# Reshaping a nanobody against a Desulfobulbales glycoside hydrolase

## The starting design

The starting design was a nanobody (VHH) of 118 residues, modelled against a glycoside hydrolase from Desulfobulbales. All structures and binding effects described here were inferred by computation, and none was observed in an experiment.

Target sequence, possibly a single domain of the enzyme: MIRVLTLAMLVLAGGCGRQTVEPPTHLLSLGLSQSEVKTRLLSQYVTWQGVPYRNGGQGRRGLDCSAFVQLTYQQKFGLKLPRTTEQQANLGGLITNSGLRPGDLIFFKTGWNDRHIGIYLEKYRFIHVSTTVGVTISKMTDPYWYERYWQARRVFN

Starting nanobody: QVQLQESGGGLVQPGGSLRLSCIASGRNFDDYNMGWFRQVPGKERTFVSGISRSGRYTYYVNSVKGRFTISRDRAKNTVYLQMNSLKPEDTAVYYCAAEDFYTTERYWGQGTQVTVSS

This is the structural model for those sequences.
């Protein structure tokens, strides 16, 4: 279970010094604290929890993982993201595990050609659309997600 | 870089079995998802089966589920595809594939012919 707990302490005591290892040019600033970002994400979760997974879906009858991210970023942060997981995987700056913050995009490889995306909350938990239970919160530390974790991206400060 | 060498192809009658092997040489075998693809002349290479770095998770195209089994032996740097209940439509060149999990770079073997014919 390593982790990052040393680095979680760094996020509190020295964590401000590791927002991005190599900050990307043109990273947007929204003027939101991490607490504000988390509150907005939890509000989105409450509104959408349980909405089923539907490949290509974009609404209350069902949506896929990248549509949920696109919708959430538009509704909660006023940011328009591209539609697909592949396009979203190239956004922003690459973030190490030790630097994760609420709102970071979290990517997994769930098959040979299959990618999955969620939005980081805190304590290695993320919001996403599960193919089995719909919109839900899952743990990056669960063995299924741990083995499939690929990268994280930060789109705004 | 990783180099991949397949073996175990051949001619078999419908309903028969073959076991393909893929030996990987090079660094960091444990960093690769491994898989098998196949190619019929005039068509693109298509996914058959994959196995995660740890070997714990396996993936199959629907047409082979229940008939093919992928496995890996991390100590021998080898991936296997056990192919049972073979059908004429399984005839193809089979390629071993490795994908570096982090960089997404893919490496391919030279292929081994599987022919299912009566």
């Amino acid at each position: 279970m390593i982790r990052v707990l040393t680095l979680a302490m760094l996020v509190l005591a020295g964590g401000c010094g590791r927002q991005t290892v190599e900050p990307p040019t043109h990273l947007l600033s929204l003027g939101l604290s991490q607490s504000e970002v988390k509150t907005r994400l939890l509000s989105q979760y409450v509104t959408w929890q349980g909405v089923p997974y539907r490949n290509g879906g974009q609404g209350r009858r069902g949506l896929d993982c990248s549509a949920f991210v696109q919708l959430t970023y538009q509704q909660k942060f006023g940011l328009k993201l591209p539609r697909t997981t592949e396009q979203q995987a190239n956004l922003g700056g690459l973030i190490t595990n030790s630097g994760l913050r609420p709102g970071d995009l979290i990517f997994f490889k769930t098959g040979w050609n299959d990618r999955h995306i969620g939005i980081y909350l805190e304590k290695y938990r993320f919001i996403h659309v599960s193919t089995t239970v719909g919109v839900t919160i899952s743990k990056m530390t669960d063995p299924y997600w741990y083995e499939r974790y690929w990268q994280a991206r930060r789109v705004f400060n | 870089q990783v180099q991949l060498q397949e073996s175990g192809g051949g001619l078999v009658q419908p309903g028969g079995s073959l076991r393909l092997s893929c030996i990987a040489s090079g660094r960091n075998f444990d960093d690769y998802n491994m898989g098998w693809f196949r190619q019929v002349p005039g068509k693109e290479r298509t996914f058959v089966s994959g196995i995660s770095r740890s070997g714990r998770y396996t993936y199959y195209v629907n047409s082979v589920k229940g008939r093919f089994t992928i496995s890996r032996d991390r100590a021998k740097n080898t991936v296997y595809l056990q192919m049972n209940s073979l059908k004429p439509e399984d005839t193809a060149v089979y390629y071993c594939a490795a994908e570096d999990f982090y960089t997404t770079e893919r490496y391919w073997g030279q292929g081994t012919q599987v022919t299912v014919s009566s």

Numbering runs sequentially along each chain and follows no antibody scheme.

The nanobody surrounded the target's loop residue Trp112 with Asn33 from CDR1, the framework residues Phe37 and Phe47, and Ala97, Glu99 and Arg106 from CDR3. CDR2 lay along the target helix bearing Tyr144, Glu147 and Arg148, while CDR3 reached the target's strand residues Lys109 and Trp150.

## Round 1: phenylalanine 101 to tyrosine

In CDR3, Phe101 rested against the target's Lys109, Arg148, Tyr149 and Trp150, and its backbone hydrogen-bonded to Lys109. With tyrosine there, predicted affinity fell sharply. The variant could not be placed reliably, so it is only an inference that the site lacked room for a hydroxyl.

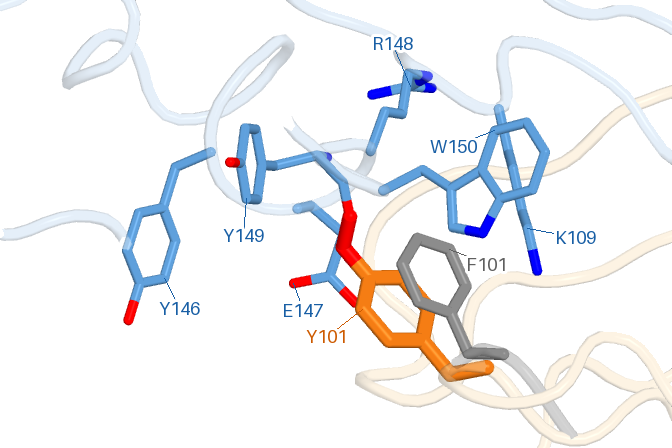
Phenylalanine 101 (gray) to tyrosine (orange), with target residues in blue, including Lys109, Arg148, Tyr149 and Trp150. Throughout, dashed lines are the polar contacts of just the one model drawn; a bond that most other predictions lack is treated as absent in the text.

## Round 2: glutamate 99 to phenylalanine

Glu99 in CDR3 formed a salt bridge with the target's Lys109 and leaned on Trp112. Phenylalanine was predicted to weaken binding greatly, and no dependable complex emerged. An aromatic ring probably could not compensate for the lost charge pair.

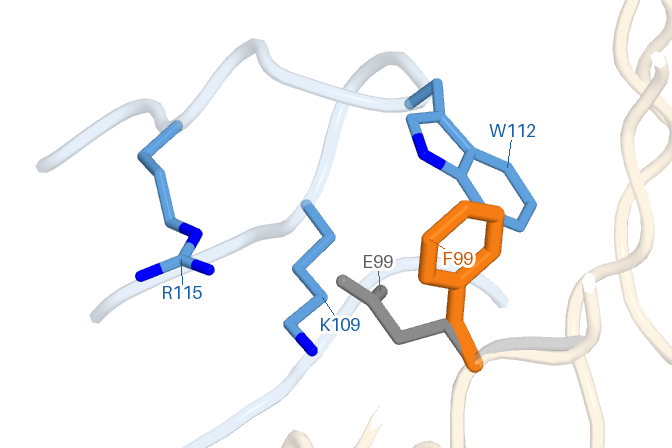
Glutamate 99 to phenylalanine, overlaid on the earlier pose, with target Lys109, Trp112 and Arg115.

## Round 3: serine 54 to asparagine

Ser54 in CDR2 hydrogen-bonded to the target's Glu147 through both backbone and side chain. Predicted affinity fell steeply with asparagine, and the binding mode became uncertain. The longer amide may have disturbed a close fit around the carboxylate.

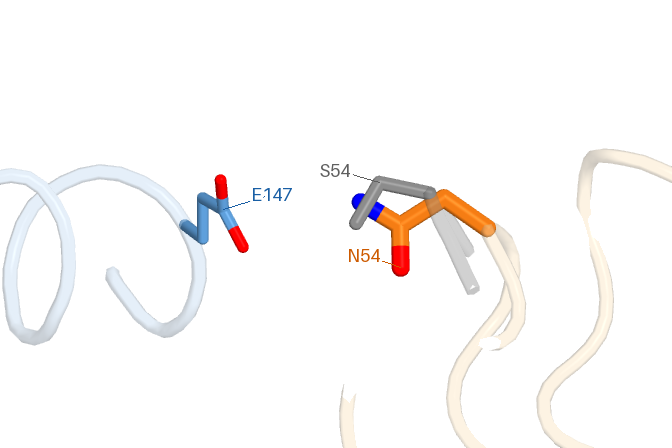
Serine 54 to asparagine, beside target Glu147.

## Round 4: threonine 104 to asparagine

Thr104 in CDR3 lay against the target's Trp150. Asparagine raised predicted affinity and was carried forward. It made a hydrogen bond to the target's Lys109, suggesting that an amide able to reach the lysine was worth more than threonine's packing.

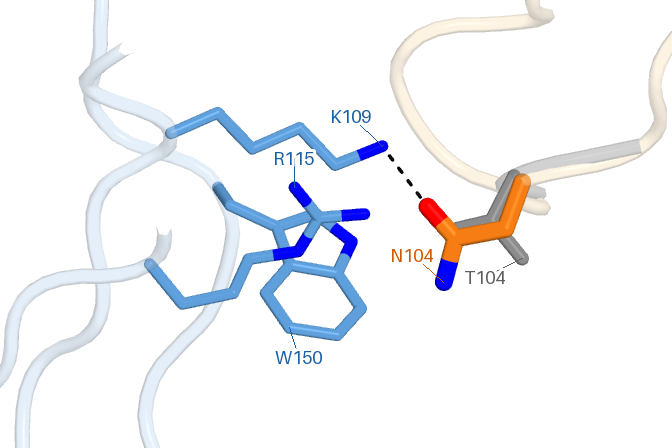
Threonine 104 to asparagine, with target Lys109, Arg115 and Trp150.

## Round 5: asparagine 104 to glycine

Glycine removed the side chain that now bonded to the target's Lys109. Predicted affinity fell far below that of the best design so far, and no trustworthy pose was found. Losing the bond and loosening the loop could both have contributed.

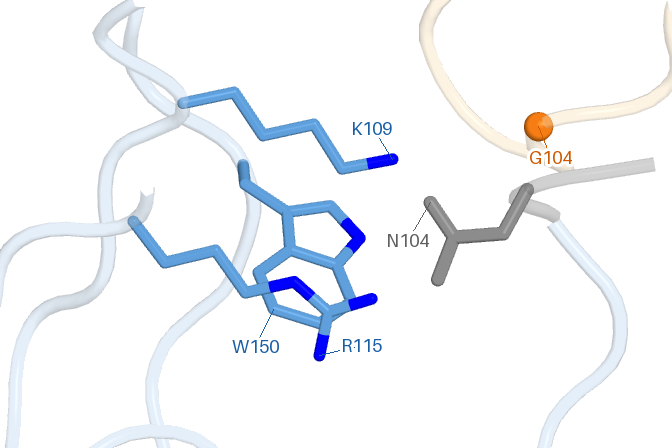
Asparagine 104 to glycine, with target Lys109, Arg115 and Trp150.

## Round 6: glycine 55 to arginine

Gly55 in CDR2 only grazed the target's Glu147. Arginine was predicted to weaken binding severely, leaving the complex unresolved. The contacts did not explain this, although glycine may have allowed a backbone turn that arginine would strain.

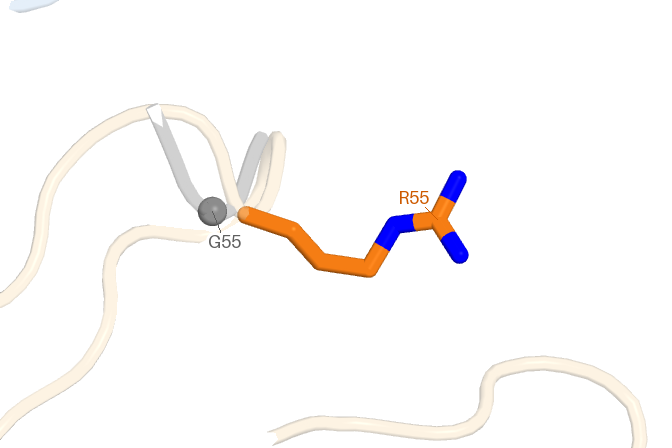
Glycine 55 to arginine, with no target residue near enough to draw.

## Round 7: asparagine 33 to aspartate

Asn33 in CDR1 sat against the target's Trp112. Predicted affinity rose with aspartate, which joined Asn104 in the best design so far. Asp33 kept the tryptophan contact, and the binder's Asn104 gained a hydrogen bond to the target's Arg115. An acid of nearly unchanged shape plausibly suited this positively charged patch.

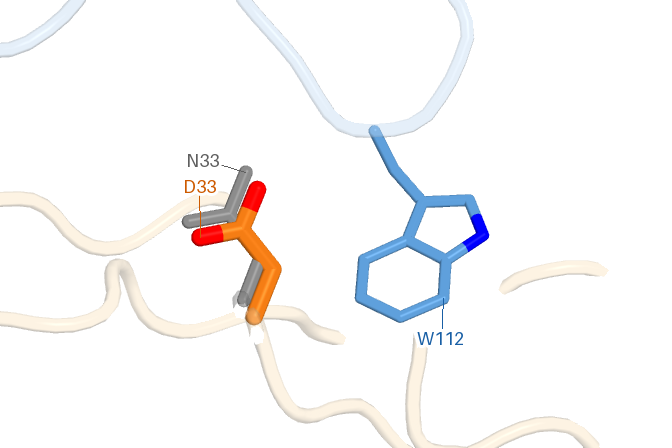
Asparagine 33 to aspartate, beside target Trp112.

## Round 8: tyrosine 59 to phenylalanine

Tyr59 in CDR2 touched the target's Thr110 and Gly111 and hydrogen-bonded to Arg148. Removing its hydroxyl was predicted to strengthen binding, and the replacement was kept.

Phe59 lay against Gly111 and Arg148. That target arginine now formed a salt bridge with the binder's Asp33, though it also came near the binder's like-charged Arg53. Giving up the hydrogen bond may have freed Arg148 for a better partner.

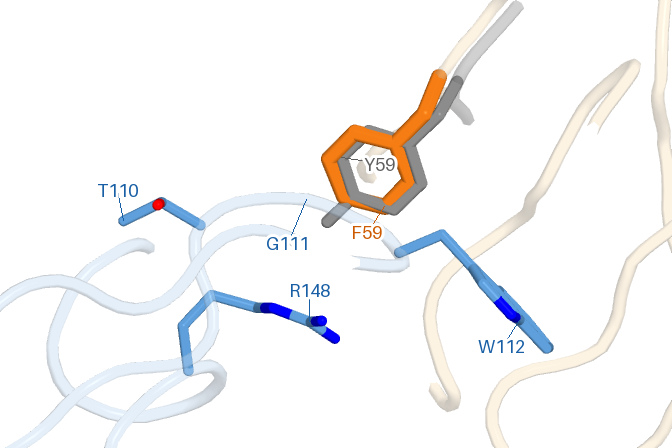
Tyrosine 59 to phenylalanine, with target Thr110, Gly111, Trp112 and Arg148.

## Round 9: tyrosine 57 to phenylalanine

Tyr57 in CDR2 rested on the target's Tyr144 and Glu147 and hydrogen-bonded to the Tyr144 backbone. With phenylalanine, predicted affinity fell sharply. The ring still touched both residues, plus the target's Pro143, but the backbone bond was gone. This hydroxyl, unlike the one at position 59, apparently served as an anchor.

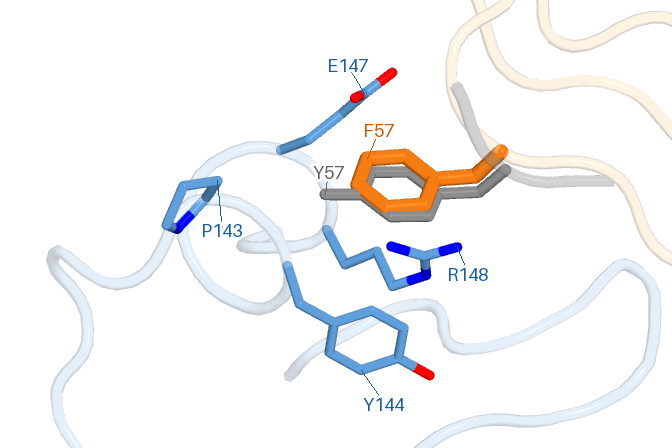
Tyrosine 57 to phenylalanine, with target Pro143, Tyr144, Glu147 and Arg148.

## Round 10: phenylalanine 101 to lysine

Lysine replaced the ring nestled among the target's Lys109, Arg148, Tyr149 and Trp150. A large fall in predicted affinity followed, with no credible pose. The replacement probably sacrificed aromatic packing while putting a positive charge between basic residues.

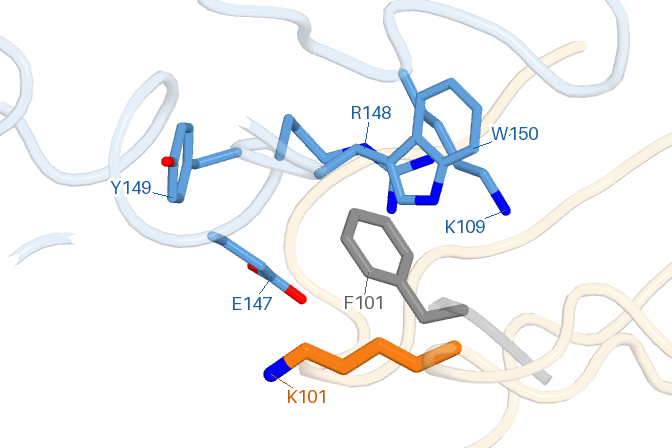
Phenylalanine 101 to lysine, overlaid on the earlier pose, near target Lys109, Arg148, Tyr149 and Trp150.

## Round 11: phenylalanine 101 to tyrosine

Tyrosine was tried again, now alongside Asp33, Phe59 and Asn104, in a design where Phe101 retained its original contacts. It was again predicted to weaken binding greatly, and the placement was unreliable. The changes elsewhere had seemingly made the site no more tolerant of a polar tip.

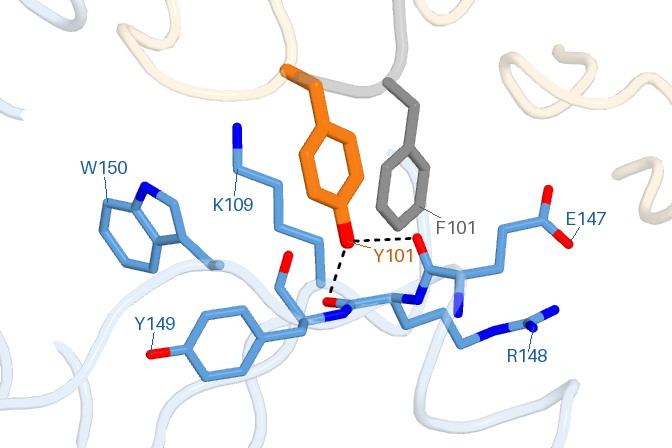
Phenylalanine 101 to tyrosine, near target Lys109, Arg148, Tyr149 and Trp150.

## Round 12: glutamate 99 to arginine

By now Glu99 formed salt bridges with the target's Lys109 and Arg115 while touching Trp112. Reversing its charge made predicted affinity fall steeply. No convincing complex was obtained, and repulsion from those basic partners was the likely cause.

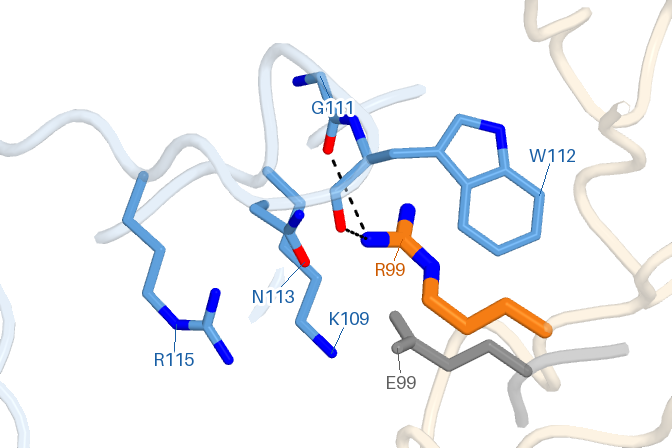
Glutamate 99 to arginine, near target Lys109, Trp112 and Arg115.

## Round 13: tyrosine 57 to tryptophan

Tryptophan put a larger ring where Tyr57 met the target's Glu147 and bonded to the Tyr144 backbone. Binding was predicted to weaken substantially. Trp57 touched Tyr144 and Arg148 and hydrogen-bonded to Glu147, but the backbone bond disappeared, as did the salt bridge from the binder's Asp33 to Arg148. As in round 9, new contacts seemed unable to substitute for the tyrosine hydroxyl.

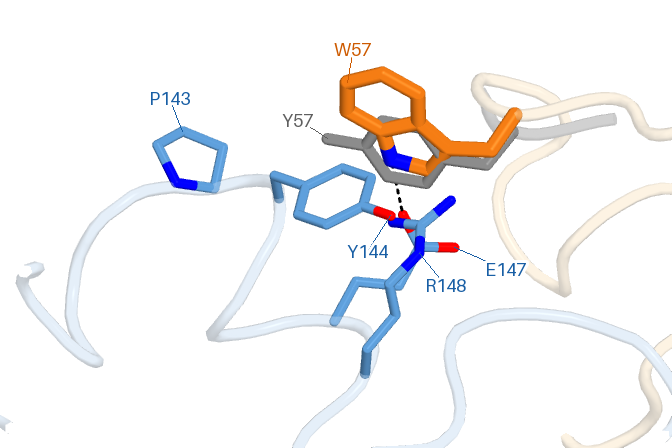
Tyrosine 57 to tryptophan, with target Pro143, Tyr144, Glu147 and Arg148.

## Round 14: serine 52 to aspartate

Ser52 in CDR2 hydrogen-bonded to the target's Glu147. Predicted affinity fell heavily with aspartate, which set one negative charge beside another. The binder also lost Ser54's backbone bond to Glu147 and Asp33's salt bridge to Arg148, although its Tyr57 gained contact with that arginine. Local repulsion appeared to unsettle the wider network.

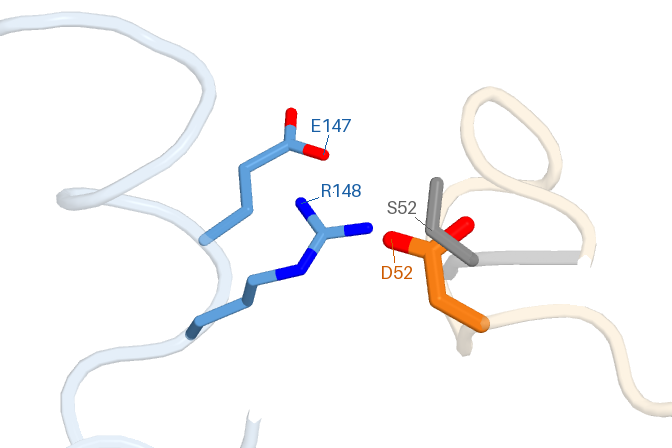
Serine 52 to aspartate, with target Glu147 and Arg148.

## Round 15: arginine 53 to lysine

Arg53 in CDR2 hydrogen-bonded with the target's Glu147 and lay near the positive Arg148. Lysine left predicted affinity essentially unchanged, so arginine stayed. Lys53 touched Glu147 and still bonded to its backbone. The close approach of like charges vanished, but so did the bond from the binder's backbone here and a salt bridge from its Arg56 to Glu147. Gains and losses may have cancelled.

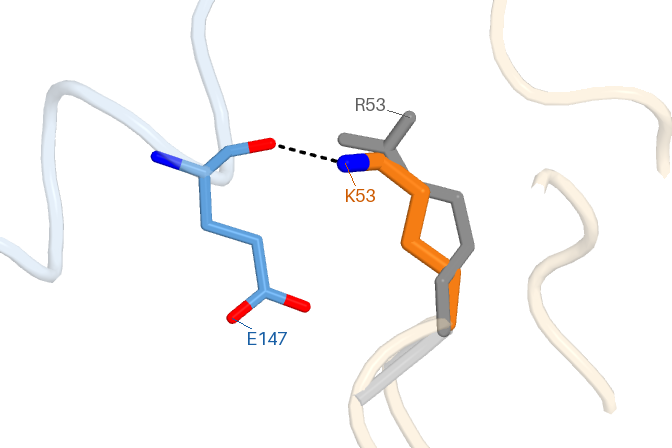
Arginine 53 to lysine, with the old binder overlaid on the new pose, beside target Glu147.

## Round 16: glutamate 99 to glutamine

Glutamine preserved the shape of Glu99 but removed the charge that paired with the target's Lys109 and Arg115. Predicted affinity fell sharply. Gln99 still touched Trp112 and hydrogen-bonded to its backbone, yet the salt bridges were lost. This was the clearest sign that the negative charge itself mattered.

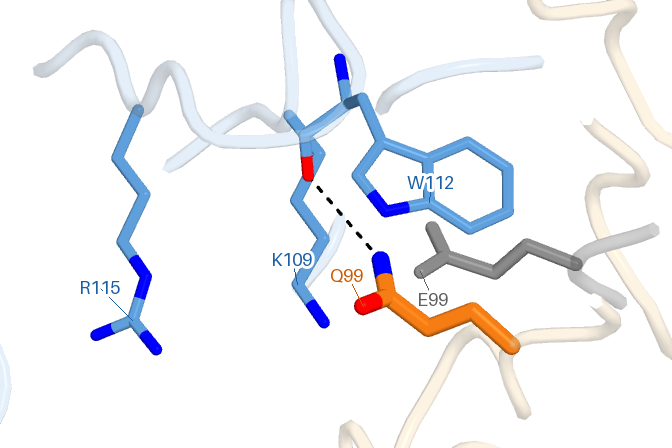
Glutamate 99 to glutamine, with target Lys109, Trp112 and Arg115.

## The resulting design

The best design overall came from round 8 and combined asparagine 33 to aspartate, tyrosine 59 to phenylalanine and threonine 104 to asparagine. Its predicted affinity was far above that of the start, and its interface was modelled with confidence.

Final nanobody: QVQLQESGGGLVQPGGSLRLSCIASGRNFDDYDMGWFRQVPGKERTFVSGISRSGRYTFYVNSVKGRFTISRDRAKNTVYLQMNSLKPEDTAVYYCAAEDFYTNERYWGQGTQVTVSS

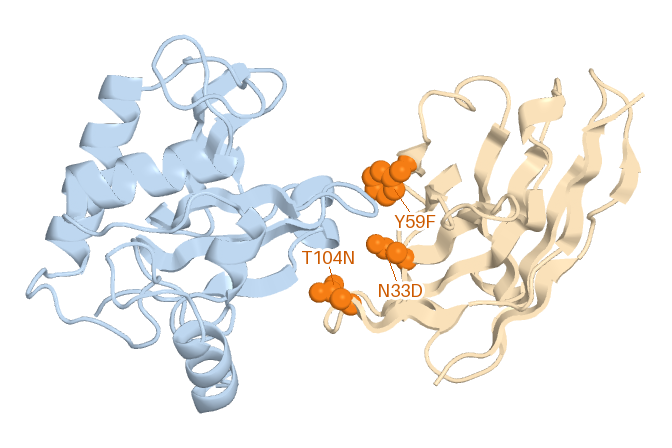
The whole final complex, with the target pale blue, the binder pale orange and side chains that differ from the start as orange spheres.

## What this target wants from a binder

The predictions favored acidic and polar partners for the target's Lys109, Arg115 and Arg148: glutamate at binder position 99, aspartate at 33 and asparagine at 104. The binder's Phe37, Phe47, Ala97 and Arg106 helped enclose the target's Trp112, though none was varied.

Each aromatic position had its own preference. Phenylalanine was favored at binder positions 59 and 101, and tyrosine at 57, where it bonded to the target's backbone. Around the target's Glu147, the predictions favored small hydrogen-bond donors, Ser52 and Ser54, with glycine at 55 and either arginine or lysine at 53.

They argued against neutralizing or reversing the charge at 99, introducing polarity at 101, placing an acid at 52, using the bulkier residues tried at 54, 55 and 57, or stripping the side chain from 104.